Engineer: The site on the co-chaperonin GroES mixes greasy side chains with charged ones and exposed backbone, so an antibody must cover nonpolar surface without stranding polar groups. The target sequence is: MAIRFEPLHNMVLIQPQEKQDMSKGGIIIPDAAQEKSQEGLIVAVGPGRLDKDGKREVMSIKVGDKVLFPKFGGVELKSGGIEYIIMPESQIMAKIVG

The starting Fv, numbered sequentially along each chain, is: VH: EVQLQQSGAELVKPGASVKLSCKASGYTFKNYVFYWVKQRPGQGPEWIGEIYLNDGETKFNEKFKSKATLTVDKSSSTAYIQLSSLTSEDSAVYYCSSEGWNLKNSQLENYWGQGTTLTVSS VL: DVVMTQTPKFLLVSAGDRVTITCKASQSVGSFLAWYQQKPGQSPKLLIYYASNRHTGVPDRFTGSGYGTDFTFTISAVQAEDLAVYFCQQNSPYPVTFGGGTKLEIK

The predicted pose of the binder on its target:
């Protein structure tokens, strides 16, 4: 897997889903949130922030999770013609199950 | 049900060039990368380089940069490696591999061709 | 280049035994580490990616762990069909490099 971007701290790397590839999960989203949110796949996850004791905070998101996140959150990245978004885990709105 | 079908075995003379192919079929996802790997008997694989189907971007192991040229034909989903100035050290099995995320089912797809044996002999 | 030092080079075990294989990277590779199985006469097969994720269809007796420079691959109860050479592979930074391999035989 040739990913160019290793997330640091609590950052996650997302490959956004195109509309024809979006899942048909049972999540009901209000119209305003639908305009502000996007689905994607977590393809890399940071090690977690160091706490003051030098221990890594546990990341709740793992590689392979399908997630809902803000359309305009994070930083857009591109490599090999593949588009990615990197953002803090805290900006992930939901895991899409199902 | 992706399949990577590689071209047949090659027997060539030192100093020649050869072009090996890897045809992908059955793809249902986008954004593929193709890897090329050299493996001699009893040894671990050596990564030669990779090429992206979408835009033809390549990365090379510096060891192979002057030896190998990678190309793709997007219309036929076929990746190629051309090996030049062949010596006996180039005798090996050459594998192609394809990898990408299937965003519909959230699964990493990873496929390998059957390998092509290249023999360089005088 | 990142040198992947894989140990041991050879294991002879009995069916049902626990197998542990390690890879040490000469510099940090984060979680960008995979484990491959190569049975005799076959191409490599991906078992573990991103240090600890089992690839689709891989039995849960195969596990991986680690971060940074030290990685471990475990087969919890070896089966006869696990006879193979196992390789680790790092894929960040470039160039991609493999470990030297571990030949696993079952007596």
């Amino acid at each position: 897997m040739a990913i160019r971007f290793e997330p640091l701290h609590n950052m996650v790397l997302i490959q956004p889903q195109e509309k024809q590839d979006m899942s048909k999960g049972g999540i009901i989203i209000p119209d305003a949130a639908q305009e502000k949110s996007q689905e994607g796949l977590i393809v890399a996850v940071g090690p977690g922030r160091l706490d003051k004791d030098g221990k890594r905070e546990v990341m709740s998101i793992k590689v392979g999770d399908k997630v809902l996140f803000p359309k305009f959150g994070g930083v857009e990245l591109k490599s090999g013609g593949i588009e990615y978004i990197i953002m803090p885990e805290s900006q992930i709105m939901a895991k899409i199950v199902g | 049900e992706v399949q990577l079908q590689q071209s047949g075995a090659e027997l060539v003379k030192p100093g020649a060039s050869v072009k090996l192919s890897c045809k992908a079929s059955g793809y249902t996802f986008k954004n593929y990368v193709f890897y090329w790997v050299k493996q001699r008997p009893g040894q671990g694989p050596e990564w030669i380089g990779e090429i992206y189907l979408n835009d033809g971007e390549t990365k090379f192991n510096e060891k192979f940069k002057s030896k190998a040229t990678l190309t793709v034909d997007k219309s036929s989903s076929t990746a190629y490696i051309q090996l030049s100035s062949l010596t006996s050290e180039d005798s090996a099995v050459y594998y192609c591999s394809s990898e990408g995320w299937n965003l519909k089912n959230s699964q990493l797809e990873n496929y390998w061709g059957q390998g092509t044996t290249l023999t360089v002999s005088s | 280049d990142v040198v992947m030092t894989q140990t041991p080079k050879f294991l002879l075990v009995s069916a049902g035994d626990r197998v542990t294989i390690t890879c040490k990277a000469s510099q940090s590779v984060g979680s960008f580490l995979a484990w491959y199985q190569q049975k005799p006469g076959q191409s490599p097969k991906l078992l573990i990616y991103y240090a600890s994720n089992r690839h689709t269809g891989v039995p849960d007796r195969f596990t991986g762990s680690g971060y940074g420079t030290d990685f471990t691959f475990t087969i919890s109860a070896v089966q006869a069909e696990d006879l193979a050479v196992y390789f680790c592979q790092q894929n960040s930074p470039y160039p991609v490099t493999f470990g030297g391999g571990t030949k696993l035989e079952i007596k």

Analyst: Every structure and change in binding here is computed, and none is measured. Each variant is built on the reference, the best design so far, and compared with it.

Engineer: What is your best estimate for heavy-chain W101→M/K104→R, both in CDR-H3?

Analyst: Binding weakens, by this estimate. The tryptophan covers target M1, L41, V43, V63 and G64, while methionine reaches only L41 and V43, suggesting that this patch needs a broad ring. Arginine merely grazes target Q17 and K66, where lysine had no steady contact. Heavy-chain K30 also loses its salt bridge to target E18.

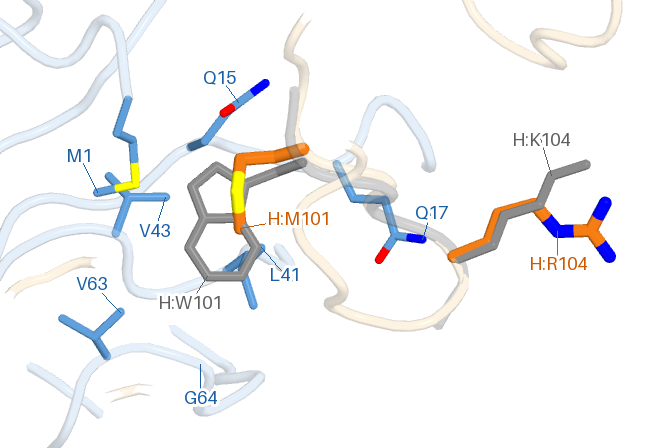
Heavy-chain W101→M/K104→R near target M1, L41, V43 and V63, with old side chains gray, new ones orange and target residues blue. In every panel, a dashed line is a polar contact in that particular model; a bond that most other predictions lack is treated as absent in the text.

Engineer: What verdict would you give heavy-chain N54→Y in CDR-H2 with light-chain N91→D in CDR-L3?

Analyst: Unfavourable; predicted binding goes down. Tyrosine only brushes target G81, as asparagine did. Aspartate keeps the packing and backbone hydrogen bond to target M1, and its own backbone bonds to target R4. These contacts don't explain the decline.

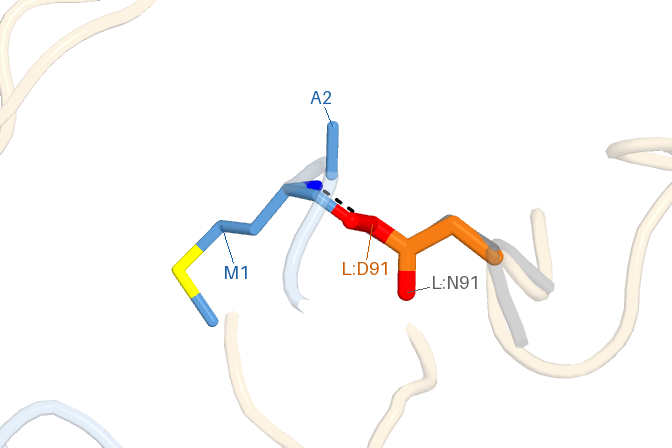
Light-chain N91→D beside target M1 and A2.

Engineer: Is the antibody a worse binder after heavy-chain Y52→F with light-chain N53→Y, each in its chain's second CDR?

Analyst: No, it is predicted to bind better, and becomes the reference. Phenylalanine gives up a hydrogen bond to the target A2 backbone but packs against A2 as well as G80 and I82. The new tyrosine keeps asparagine's bond to the target V63 backbone and adds packing on K62 and V63. Extra nonpolar contact from either ring may be responsible.

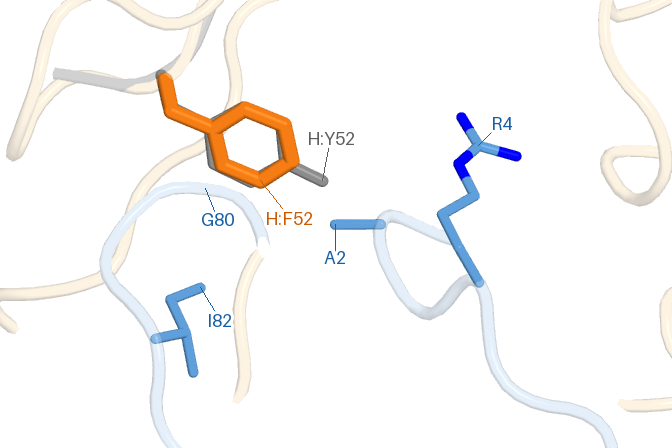
Heavy-chain Y52→F among target A2, R4, G80 and I82.

Engineer: Does heavy-chain N31→Y in CDR-H1 with light-chain Y53→R strengthen, weaken or preserve binding?

Analyst: It weakens it greatly, by this estimate. Tyrosine rests on target I82 just as asparagine did. Arginine retains the target V63 contacts but loses K62. A positive charge near that lysine may be unwelcome, though neither replacement is isolated.

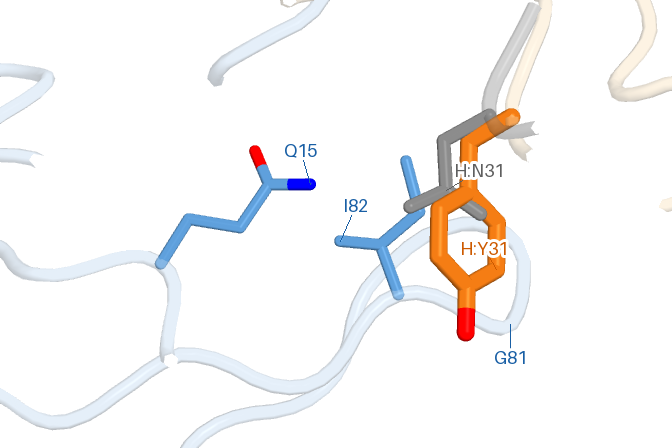
Heavy-chain N31→Y with target Q15, G81 and I82.

Engineer: And your verdict on heavy-chain D55→N/W101→R?

Analyst: Strongly unfavourable; predicted binding falls, and no reliable structure emerges. In the reference, the CDR-H2 aspartate lies against target G80 and bonds to the G81 backbone, while tryptophan covers L41, V43 and V63. Putting a charge on that greasy patch is a plausible cost.

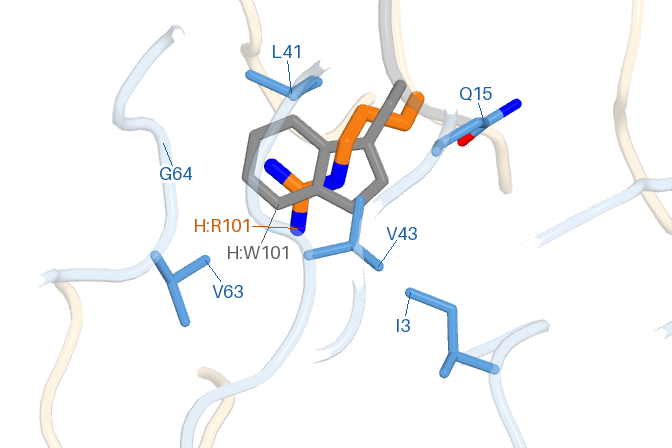
Heavy-chain W101→R with target L41, V43, V63 and G64.

Engineer: Does heavy-chain E57→R in CDR-H2 with light-chain G30→P in CDR-L1 make a worse binder?

Analyst: Yes, far worse in the prediction, with the antibody's placement uncertain. The glutamate packs on target G80 and bonds to its backbone; the glycine hardly reaches target E6. Reversing the charge or stiffening the loop could each be disruptive.

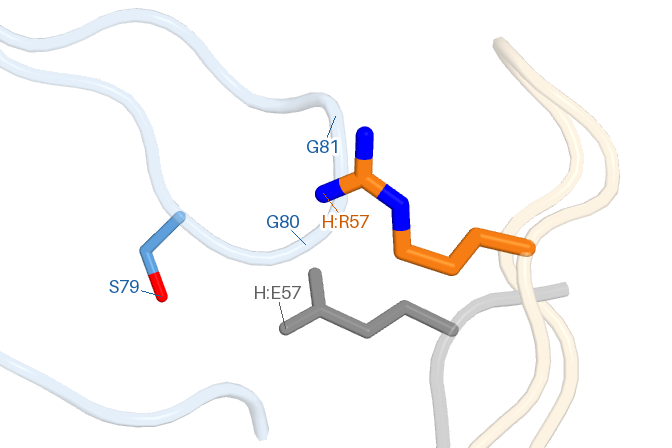
Heavy-chain E57→R beside target S79, G80 and G81.

Engineer: What do you estimate for light-chain Y49→V/Y53→K?

Analyst: Weaker binding, by this estimate. Framework position 49 touches target M1 with either side chain. Lysine, like arginine, holds target V63 but loses K62, again consistent with a ring suiting this spot better than a cation. Light-chain F32 also shifts from target I3 to A44.

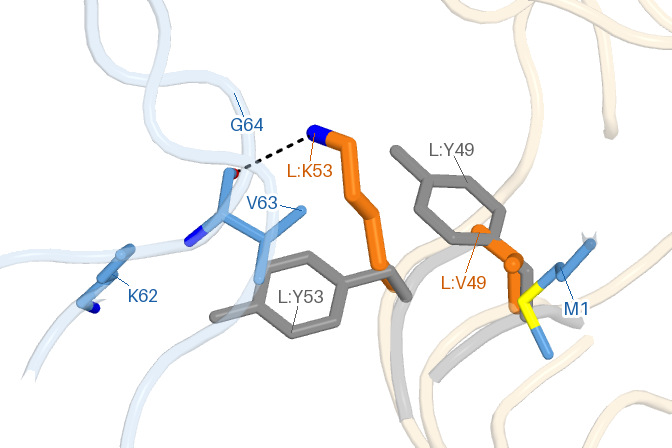
Light-chain Y49→V/Y53→K with target M1, K62, V63 and G64.

Engineer: How would you judge light-chain S31→Y/Y50→E, in CDR-L1 and CDR-L2?

Analyst: Favourable; predicted binding goes up, and both carry forward. Serine scarcely met target E6, whereas tyrosine packs on P47, and aromatic rings sit well against proline. Glutamate keeps only target V63, giving up M1, A44 and a bond to the V45 backbone, although light-chain F32 picks up A44. The proline contact may outweigh those losses.

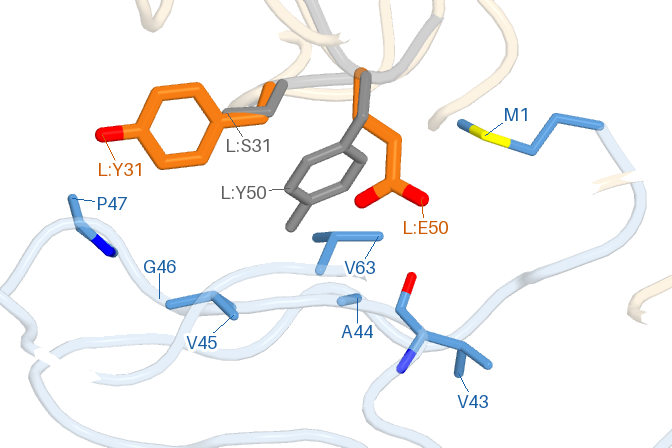
Light-chain S31→Y/Y50→E with target M1, A44, V45, P47 and V63.

Engineer: Is light-chain Y31→H/Y53→L/N91→S/Y94→R a worse binder than the new reference?

Analyst: Yes, it is expected to bind worse. Histidine leaves target P47, leucine drops the bond to the V63 backbone, and serine keeps M1 packing without asparagine's hydrogen bonds. In CDR-L3, arginine abandons tyrosine's packing and bond with target R4 for the M1 backbone. A new salt bridge from heavy-chain E57 to target R4 apparently cannot compensate.

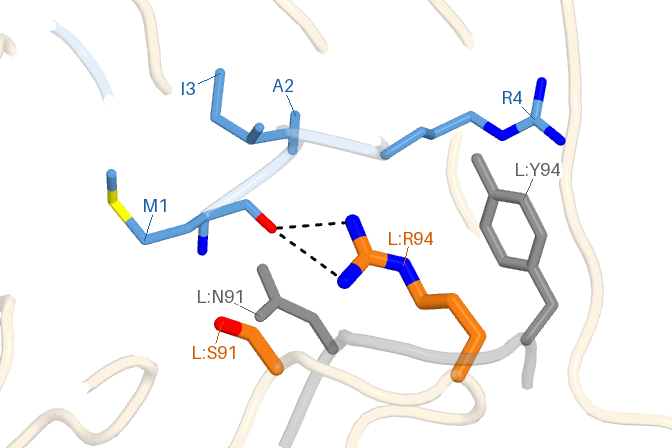
Light-chain N91→S/Y94→R along target M1, A2, I3 and R4.

Engineer: What is your estimate for heavy-chain F52→D with light-chain G30→Y/Y31→M/V96→G?

Analyst: Predicted binding weakens sharply. Aspartate forfeits the ring's packing on target A2, G80 and I82 and only skims G81. The new tyrosine and methionine both lie against target E6, the latter leaving P47. Glycine removes a faint CDR-L3 contact with target R4. Losing rings at both nonpolar sites probably matters.

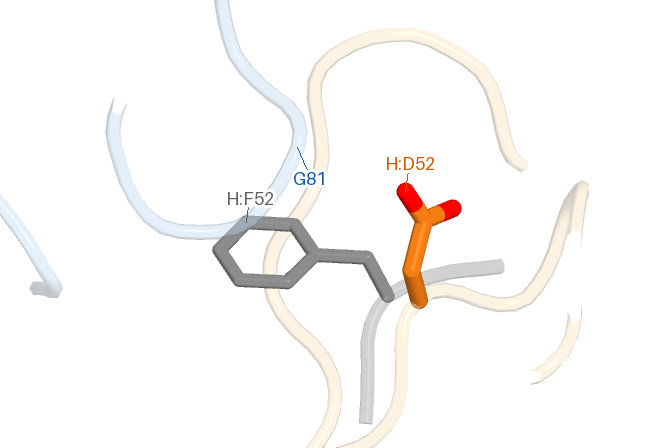
Heavy-chain F52→D near target G81, with the old binder laid onto the new pose.

Engineer: Your verdict on heavy-chain L103→M/S106→A, in CDR-H3?

Analyst: Neutral; predicted binding is about flat, so the reference stays. Methionine covers target Q15, Q17 and L41 as leucine does, without the backbone bond to Q17. Alanine settles against target K66, which serine only grazed. The exchange looks roughly even.

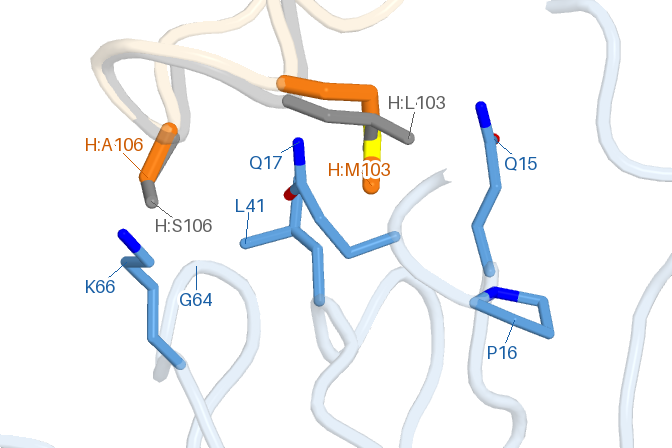
Heavy-chain L103→M/S106→A with target Q15, Q17, L41 and K66.

Engineer: Is binding worse after heavy-chain Y35→E/E99→G/L103→H with light-chain G30→H?

Analyst: Yes, predicted to be much worse, with no dependable arrangement of the complex. In the reference, heavy-chain Y35 in CDR-H1 and E99 in CDR-H3 both pack on target M1 and bond to the M1 and A2 backbone. Removing that grip on the N-terminus could be costly, but histidines also replace the leucine on target L41 and the glycine near E6.

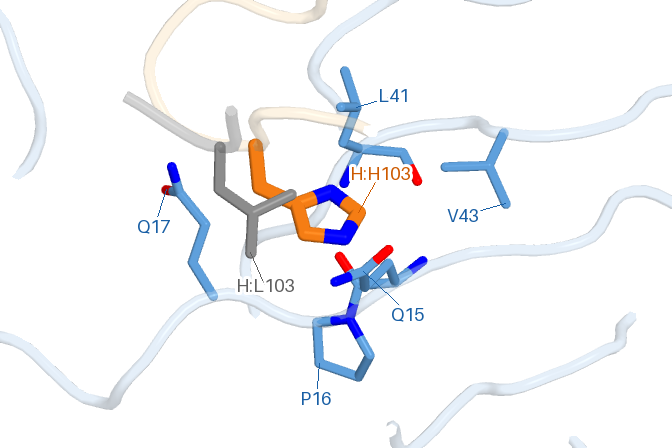
Heavy-chain L103→H near target Q15, Q17 and L41, with the variant laid onto the earlier design's pose.

Engineer: Does light-chain Y31→I/E50→D strengthen, weaken or preserve binding?

Analyst: It weakens it substantially, by this estimate, and the modelled complex is too uncertain to read. Isoleucine lacks the flat face that tyrosine offers target P47, and the shorter aspartate may not reach V63 as glutamate does. Both explanations are inferences.

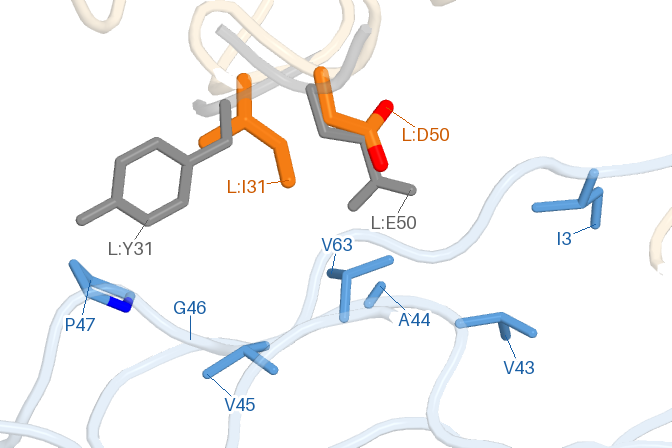
Light-chain Y31→I/E50→D with target A44, V45, P47 and V63.

Engineer: What verdict goes to heavy-chain L53→Y/L103→M/S106→A with light-chain S92→N?

Analyst: Favourable; predicted binding rises, making this the reference. Methionine again covers target Q15, Q17 and L41, and alanine meets L41 and K66. That pair was neutral alone, which points to the other replacements. In CDR-L3, asparagine hydrogen-bonds to target E6, which serine hardly touched. Heavy-chain position 53 has no steady contact before or after, but neighbouring N54 gains packing and a bond to the target G81 backbone, so tyrosine may help indirectly.

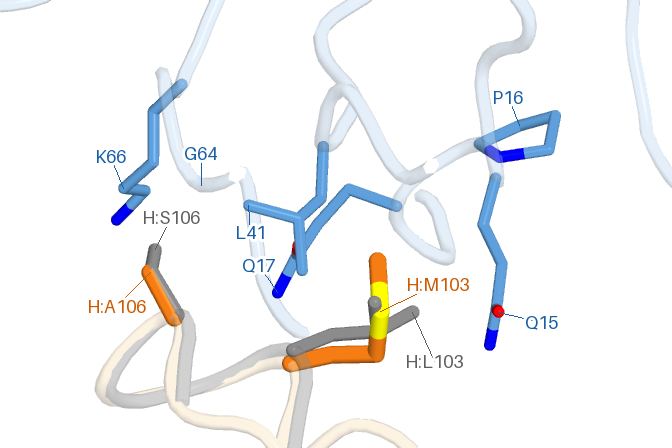
Heavy-chain L103→M/S106→A beside target Q15, Q17, L41 and K66.

Engineer: Does light-chain G30→Y/Y53→R give a worse binder?

Analyst: Yes, far worse by prediction. Tyrosine gains packing on target E6 and arginine preserves the V63 contacts, but light-chain Y31 and Y67 both leave target P47, and light-chain F32 leaves A44. Bulk in place of glycine may displace CDR-L1.

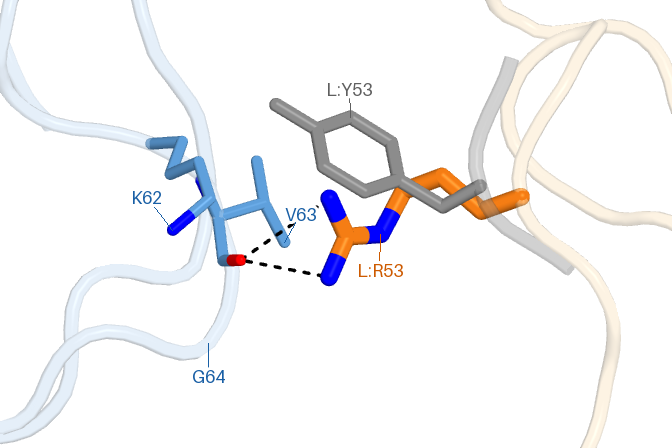
Light-chain Y53→R with target K62, V63 and G64.

Engineer: What is your best estimate for light-chain Y31→D/N91→K?

Analyst: Much weaker binding, by this estimate. Aspartate gives up target P47 and barely reaches V45. Lysine keeps the backbone bond to target R4 but loses M1 packing, perhaps because a long cation fits poorly there. Heavy-chain V33 and F52 also let go of target A2, and heavy-chain N54 loses its bond to target G81.

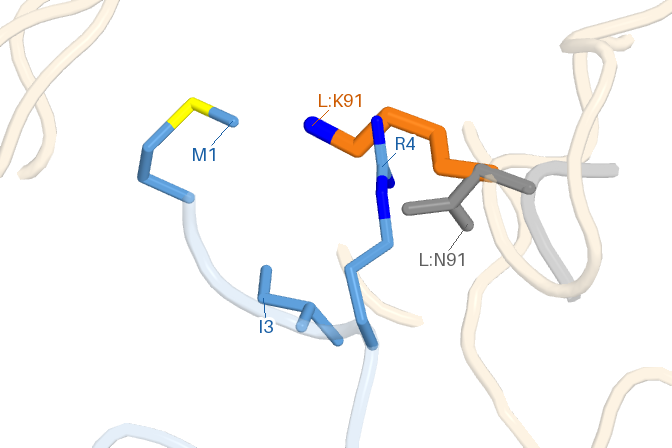
Light-chain Y31→D/N91→K is represented by N91→K, beside target M1, I3 and R4.

Engineer: Which design comes out best overall?

Analyst: The one with heavy-chain Y52→F/L53→Y/L103→M/S106→A and light-chain S31→Y/Y50→E/N53→Y/S92→N. It is predicted to bind far better than the start, with a confidently modelled interface. Its sequence is: VH: EVQLQQSGAELVKPGASVKLSCKASGYTFKNYVFYWVKQRPGQGPEWIGEIFYNDGETKFNEKFKSKATLTVDKSSSTAYIQLSSLTSEDSAVYYCSSEGWNMKNAQLENYWGQGTTLTVSS VL: DVVMTQTPKFLLVSAGDRVTITCKASQSVGYFLAWYQQKPGQSPKLLIYEASYRHTGVPDRFTGSGYGTDFTFTISAVQAEDLAVYFCQQNNPYPVTFGGGTKLEIK

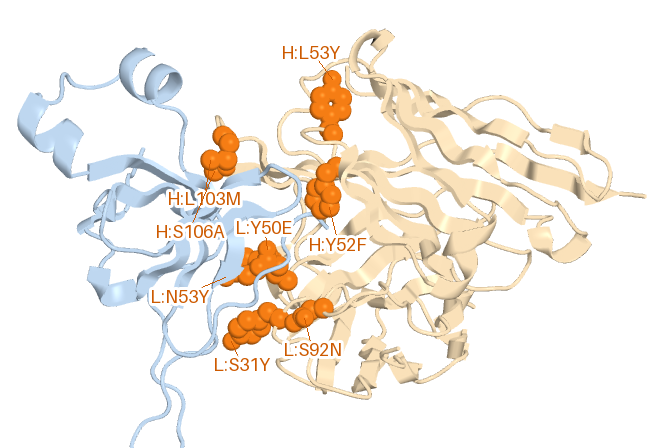
The whole final complex, with the target pale blue, the binder pale orange and side chains that differ from the start as orange spheres.

Engineer: So what does this target want from a binder?

Analyst: The predictions favour rings on its nonpolar patches: heavy-chain W101 on target L41, V43 and V63, heavy-chain F52 on target A2, G80 and I82, light-chain Y31 on target P47, and light-chain Y53 on target V63. Leucine or methionine serves at heavy-chain 103, against target L41.

Around these, they favour well-placed polar groups. Heavy-chain E99 and light-chain N91 hold target M1, heavy-chain E50 and light-chain Y94 engage target R4, and light-chain N92 bonds to target E6. Heavy-chain N54, D55 and E57 meet the backbone of target G80 and G81, while heavy-chain K30 pairs with target E18.

Because replacements come in groups, individual blame stays tentative. Still, the predictions argue against replacing those rings, especially with charged side chains, disturbing the grip on the target's N-terminus, or giving up the glycine at light-chain 30.